Scientist: The target is a response regulator from Cytophagales, or possibly one domain of it: MASDLSKKKILLAEDDGDDRQFFVDFLGDRTDIELLPSVTTGVEVIDYLSGISWPEALPNIIILDQNMPKMNGIETLRSIKSTTWFSRMEVVIYSTYVGRELIDEGRKLGAVLVKSKPVTKEGYNEMMDEILTVCGSISVG

The starting design is a 63-residue minibinder: QPTIEELLARFRRGELDLEELFMLARLIKRAASEGAEPGTLERYLRYKAGARRRLRELRAAQQ

How does it sit on the target?

Colleague: The structures and binding changes all come from computed predictions, not measurements. On the binder's second helix, Phe22 nestles among the target's Phe22, Phe26, Val119 and Tyr124, while Arg26 and Arg30 hydrogen-bond to the backbone of a target loop. On its third helix, Arg52, Arg56 and Arg59 form salt bridges along an acidic stretch of the target: Asp16, Asp18, Asp19 and Asp25. Each candidate is compared with the parent sequence, the best design so far.

Scientist: Would R52Q with L55P hurt how this binder sticks?

Colleague: Yes, it's predicted to hurt badly. Binder Arg52 pairs with target Asp16, Asp18 and Asp19, and binder Leu55 rests against target Phe22. The candidate has no reliable pose. Glutamine removes a charge and proline tends to break helices, so either could be responsible.

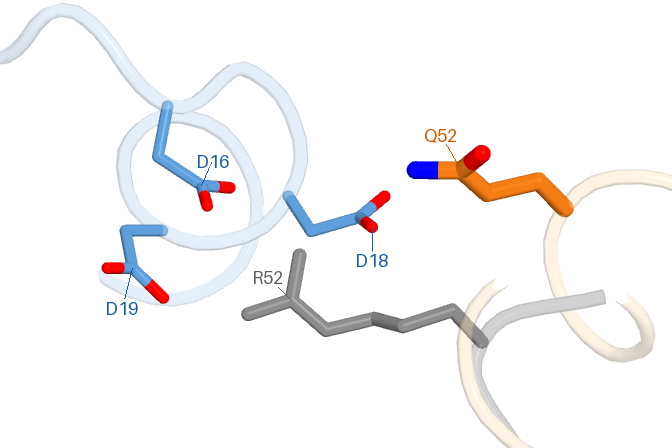
R52Q overlaid on the parent's pose near target Asp16, Asp18 and Asp19, with the old side chain gray, the new one orange and target residues blue. Only one of the repeated predictions is pictured each time, with dashes for its possible hydrogen bonds; only those that persist from model to model count as bonds in the text.

Scientist: What is the impact of S33D with R59M?

Colleague: Predicted binding drops sharply, and no clear placement emerges. Aspartate puts a charge where serine lies against target Tyr97, while methionine cannot keep arginine's salt bridge to target Asp25. Their effects can't be separated here.

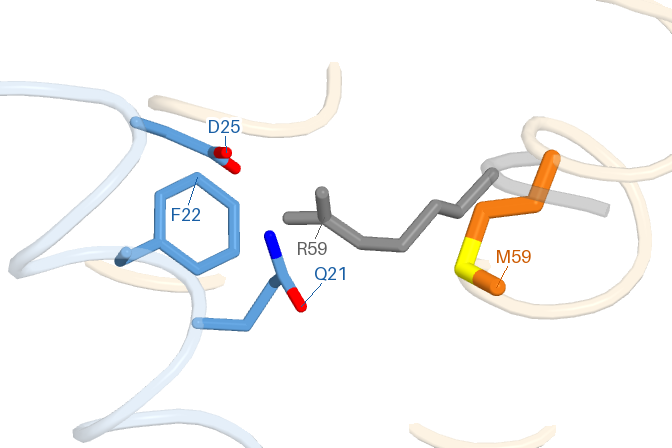
R59M overlaid on the parent's pose near target Gln21, Phe22 and Asp25.

Scientist: Which should bind more tightly, F22L or the parent sequence?

Colleague: The parent, by a wide predicted margin. The binder's ring touches target Phe22, Phe26, Val119 and Tyr124, whereas the leucine candidate finds no convincing fit. Leucine is hydrophobic too, but probably lacks the size and flat face this aromatic patch favors.

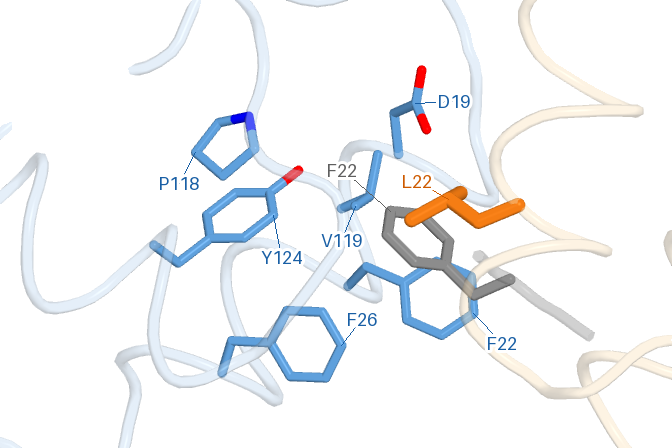
F22L among target Phe22, Phe26, Val119 and Tyr124.

Scientist: Would R30S hurt binding?

Colleague: Yes, a large loss is expected. Binder Arg30 hydrogen-bonds to the backbone of target Lys117. With serine the pose is uncertain, plausibly because such a short side chain cannot reach that loop.

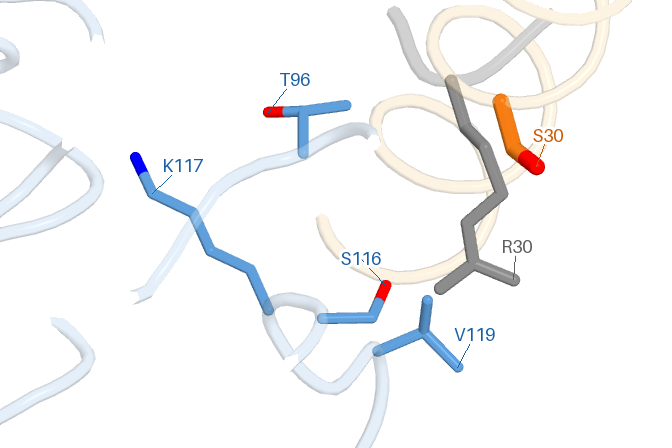
R30S overlaid on the parent's pose near target Thr96, Ser116, Lys117 and Val119.

Scientist: What does R52H do to binding strength?

Colleague: It's predicted to decrease, and the new contacts are unclear. Histidine is shorter than arginine and mostly neutral, so it probably makes a poor partner for the clustered charges of target Asp16, Asp18 and Asp19.

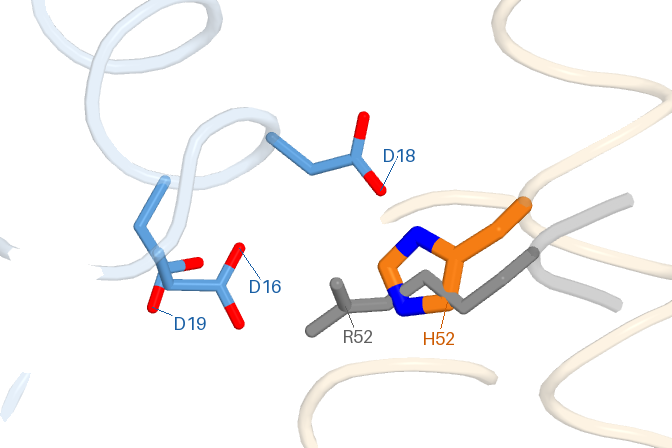
R52H beside target Asp16, Asp18 and Asp19.

Scientist: How does F22M with R26S compare with the parent sequence?

Colleague: The parent is predicted to bind far more tightly. Its Arg26 forms a salt bridge with target Asp19 and hydrogen-bonds to target Tyr124 and the Pro118 backbone. Serine is unlikely to span that network, and methionine takes the binder's ring out of the aromatic patch. No dependable pose remains.

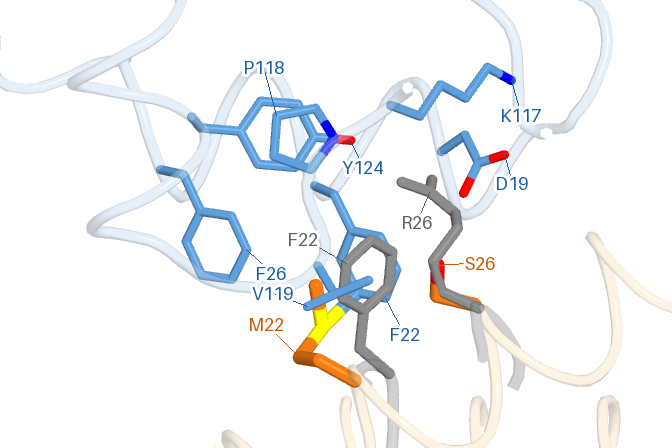
F22M and R26S near target Asp19, Phe22, Phe26, Pro118 and Tyr124.

Scientist: Would L18V with R26F weaken the binder's hold?

Colleague: Yes, severely, in the prediction. Binder Leu18 only grazes target Phe22, so I suspect the loss of Arg26 matters more: phenylalanine offers target Asp19 neither a charge nor a side-chain hydrogen bond. With paired edits and an unresolved pose, that remains an inference.

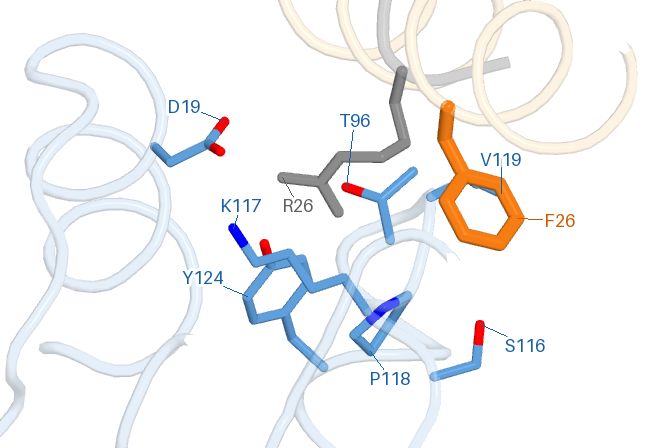
R26F overlaid on the parent's pose near target Asp19, Pro118, Val119 and Tyr124.

Scientist: What is the effect of R30M with R56N?

Colleague: Computed binding falls steeply, leaving no trustworthy placement. Methionine cannot replace arginine's hydrogen bond to the target's Lys117 backbone, and asparagine cannot form the salt bridge to target Asp18. Each contacting helix may lose a tether.

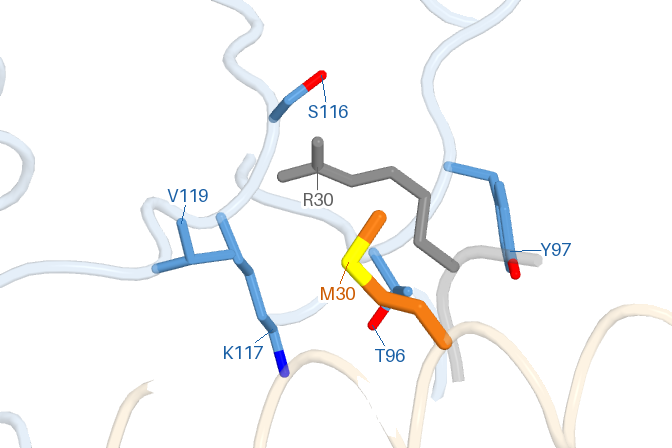
R30M near target Thr96, Tyr97, Lys117 and Val119.

Scientist: Which should bind more tightly, Q1Y with K29D or the parent sequence?

Colleague: The candidate is predicted to, so both edits carry forward. Binder Gln1 only brushes target Val119, while the larger tyrosine settles against it. Binder Lys29 leans on target Thr96 but lies near the positive target Lys117. Aspartate gives up most of that packing and removes the like-charge pairing. The gain could come from added hydrophobic contact, less repulsion, or both.

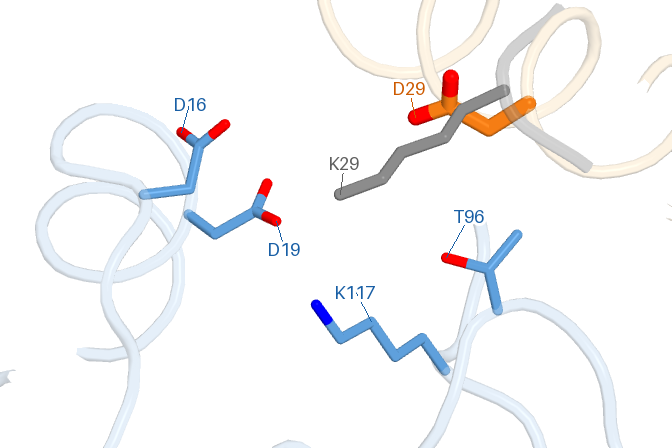
K29D near target Asp16, Asp19, Thr96 and Lys117.

Scientist: Would S33A with R59F hurt this new parent?

Colleague: Yes, it's expected to hurt greatly, and the pose becomes doubtful. Alanine removes a hydroxyl beside target Tyr97. Phenylalanine might still lie against target Gln21 and Phe22 as arginine does, but cannot form a salt bridge with Asp25. Either loss may matter.

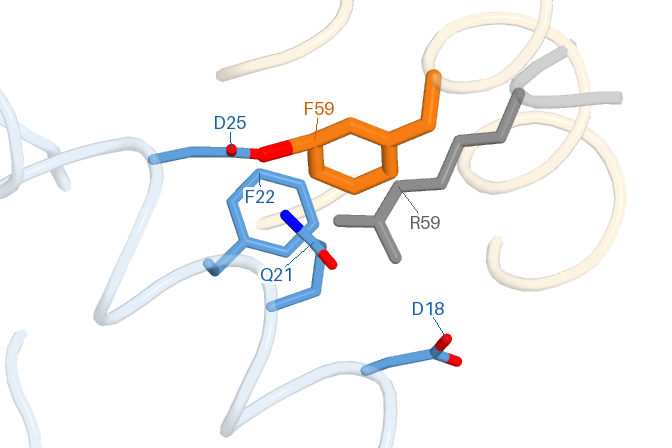
R59F near target Asp18, Gln21, Phe22 and Asp25.

Scientist: How does F22N affect binding strength?

Colleague: Predicted strength decreases greatly, with no settled pose. A small polar amide replaces the ring that fits against target Val119 and its aromatic neighbors. Together with the leucine result, this suggests the patch needs both hydrophobicity and a suitable shape.

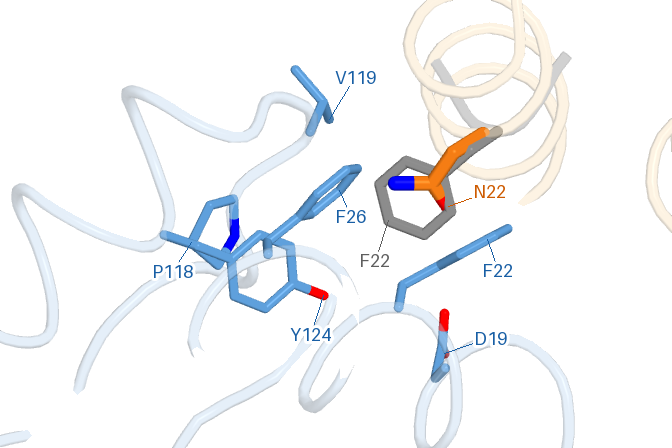
F22N among target Phe22, Phe26, Val119 and Tyr124.

Scientist: Between E19P with R26Q and the parent sequence, which is favored?

Colleague: The parent, with far stronger modelled binding. Binder Glu19 rests on target Phe26, and proline could disturb that end of the second helix. Glutamine can hydrogen-bond, but lacks arginine's charge for target Asp19. The candidate's own contacts are too uncertain to read.

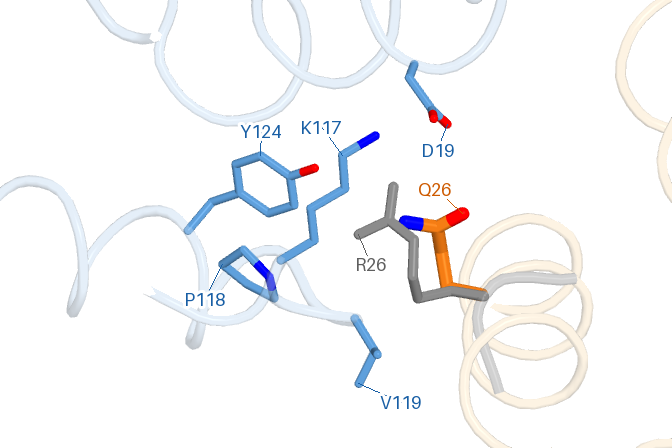
R26Q near target Asp19, Lys117, Pro118 and Tyr124.

Scientist: Would L18E with S33R hurt?

Colleague: Yes, the predicted loss is large, and the binder has no definite placement. In this parent, Leu18 lies against target Phe22, where a charged glutamate is probably unwelcome. Arginine also brings charge and considerable bulk to the spot where serine meets target Tyr97.

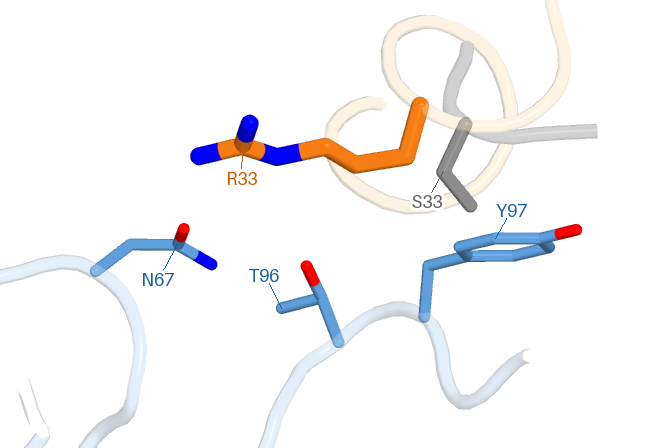
S33R near target Asn67, Thr96 and Tyr97.

Scientist: What is the impact of L27I with S33F?

Colleague: Modelled binding weakens greatly. Binder Leu27 touches target Val119, but isoleucine, which branches closer to the backbone, keeps no consistent contact. Phenylalanine still meets target Tyr97, as serine does. The lost packing may contribute, though the contacts don't fully explain so large a drop.

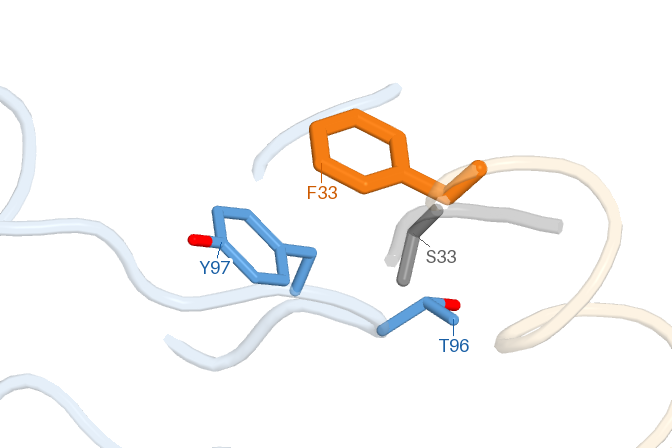
S33F beside target Thr96 and Tyr97.

Scientist: Which should hold on more tightly, M23R with R26L or the parent sequence?

Colleague: The prediction strongly favors the parent and can't place the candidate reliably. Binder Met23 gives target Val119 a nonpolar partner, while binder Arg26 gives target Asp19 a positive one. The edits reverse that arrangement, probably mismatching both sites even though the net charge is unchanged.

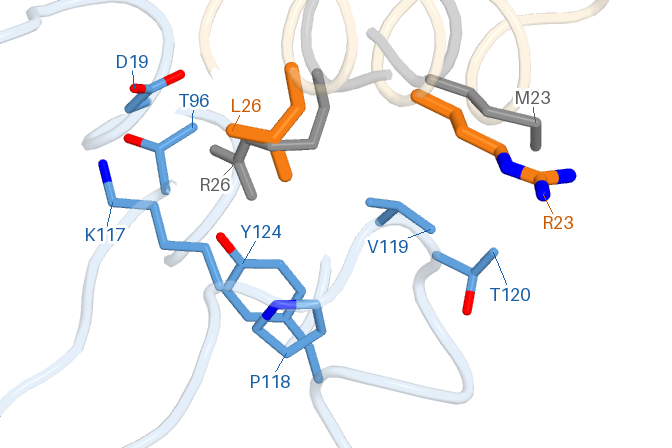
M23R and R26L near target Asp19, Val119, Thr120 and Tyr124.

Scientist: Would R52K hurt how the binder sticks?

Colleague: No, it's actually predicted to help, and it joins the parent sequence. Lysine keeps the salt bridges to target Asp16 and Asp18 but gives up the one to Asp19, while binder Leu55 gains contact with target Asp18. A compact charged tip on a flexible chain may suit this cluster better than arginine's broad one.

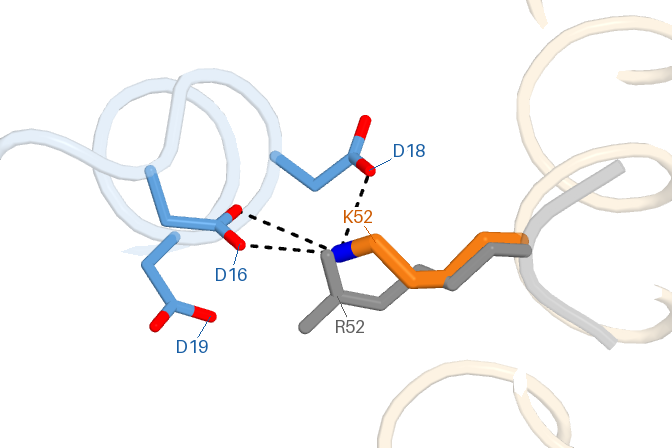
R52K beside target Asp16, Asp18 and Asp19.

Scientist: What do R26I and R59W do together?

Colleague: They greatly reduce expected binding, and no credible pose is left. Both swap arginine for a hydrophobic side chain, ruling out its salt bridge to target Asp19 or Asp25, respectively. Extra nonpolar surface apparently doesn't compensate.

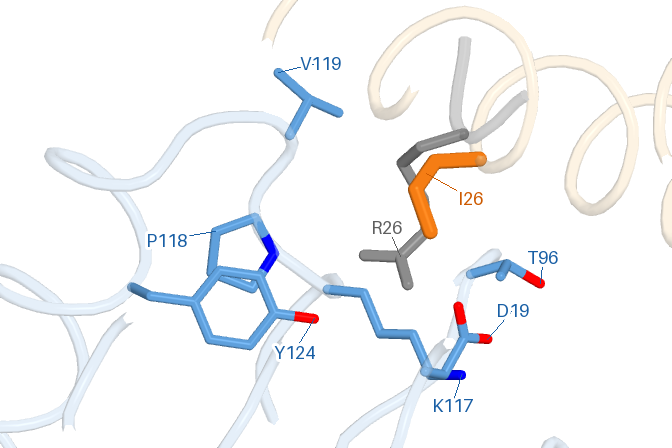
R26I near target Asp19, Lys117, Val119 and Tyr124.

Scientist: How does L18M with K52L compare with the parent sequence?

Colleague: The parent is predicted to bind much more tightly. Binder Met18 lacks leucine's steady contact with target Phe22. Binder Leu52 touches target Asp18 and Phe22, but lysine's salt bridges are gone. Binder Leu55 also loses target Asp18, and binder Arg59 loses target Phe22, so both charge and packing may contribute.

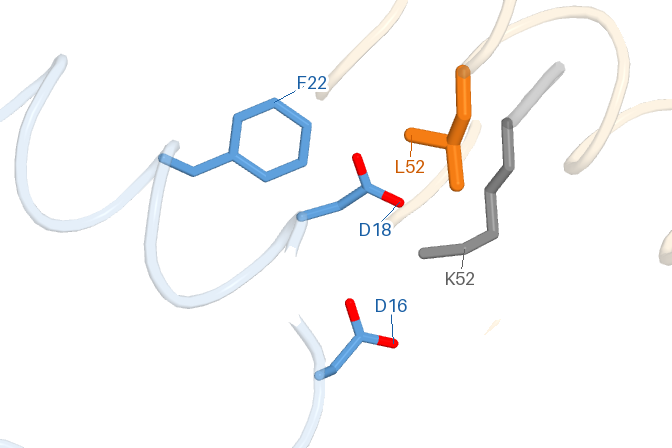
K52L near target Asp16, Asp18 and Phe22.

Scientist: Would R26K with L55I hurt binding?

Colleague: No, it's expected to help, and both edits are kept. Binder Lys26 retains the salt bridge to target Asp19 and the contact with Val119, and still lies near the positive target Lys117. It loses arginine's packing there and the hydrogen bonds to target Pro118 and Tyr124. Binder Ile55 keeps target Phe22 but leaves Asp18. These contacts don't explain the gain or say which edit supplies it, but they suggest that charge matters more at binder position 26 than those hydrogen bonds.

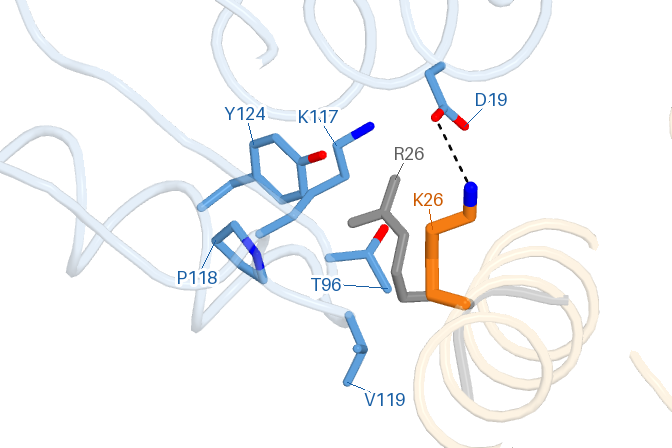
R26K near target Asp19, Lys117, Pro118, Val119 and Tyr124.

Scientist: Which design comes out best overall?

Colleague: The one carrying Q1Y, R26K, K29D, R52K and L55I. Its predicted binding is far better than the starting design's, and its interface is modelled with confidence.

Its sequence is: YPTIEELLARFRRGELDLEELFMLAKLIDRAASEGAEPGTLERYLRYKAGAKRRIRELRAAQQ

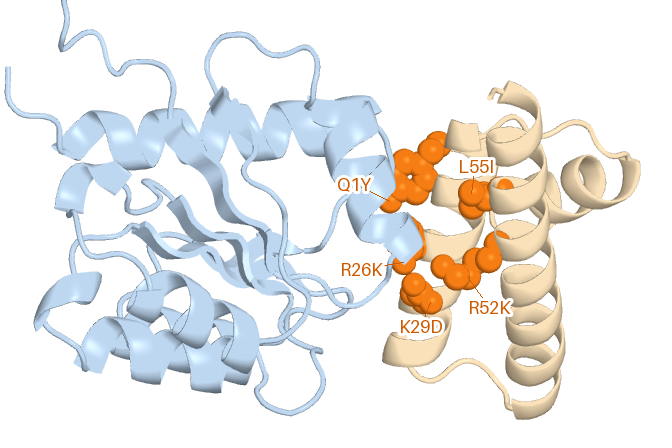
The final complex, with the target pale blue, the binder pale orange and side chains that differ from the start as orange spheres.

Scientist: So what does this target want from a binder?

Colleague: The predictions favor an aromatic anchor flanked by well-placed positive charges. Binder Phe22 fills the patch formed by target Phe22, Phe26, Val119 and Tyr124, where neither leucine nor asparagine substitutes. Around it, binder Tyr1, Met23 and Leu27 cover target Val119, and binder Leu18 and Ile55 cover target Phe22.

They also favor long, positive side chains at binder positions 26, 52, 56 and 59, facing the target's aspartates. Lysine beats arginine at 52 and serves well at 26, while the evidence for 26, 56 and 59 comes only from paired edits. Binder position 30 appears to need a long hydrogen-bond donor such as arginine to reach the target's Lys117 backbone.

The predictions argue against neutralizing those charges or shrinking the anchor. More tentatively, they discourage proline in the contacting helices, a positive charge at binder position 29 near target Lys117, and replacing the small binder Ser33 beside target Tyr97.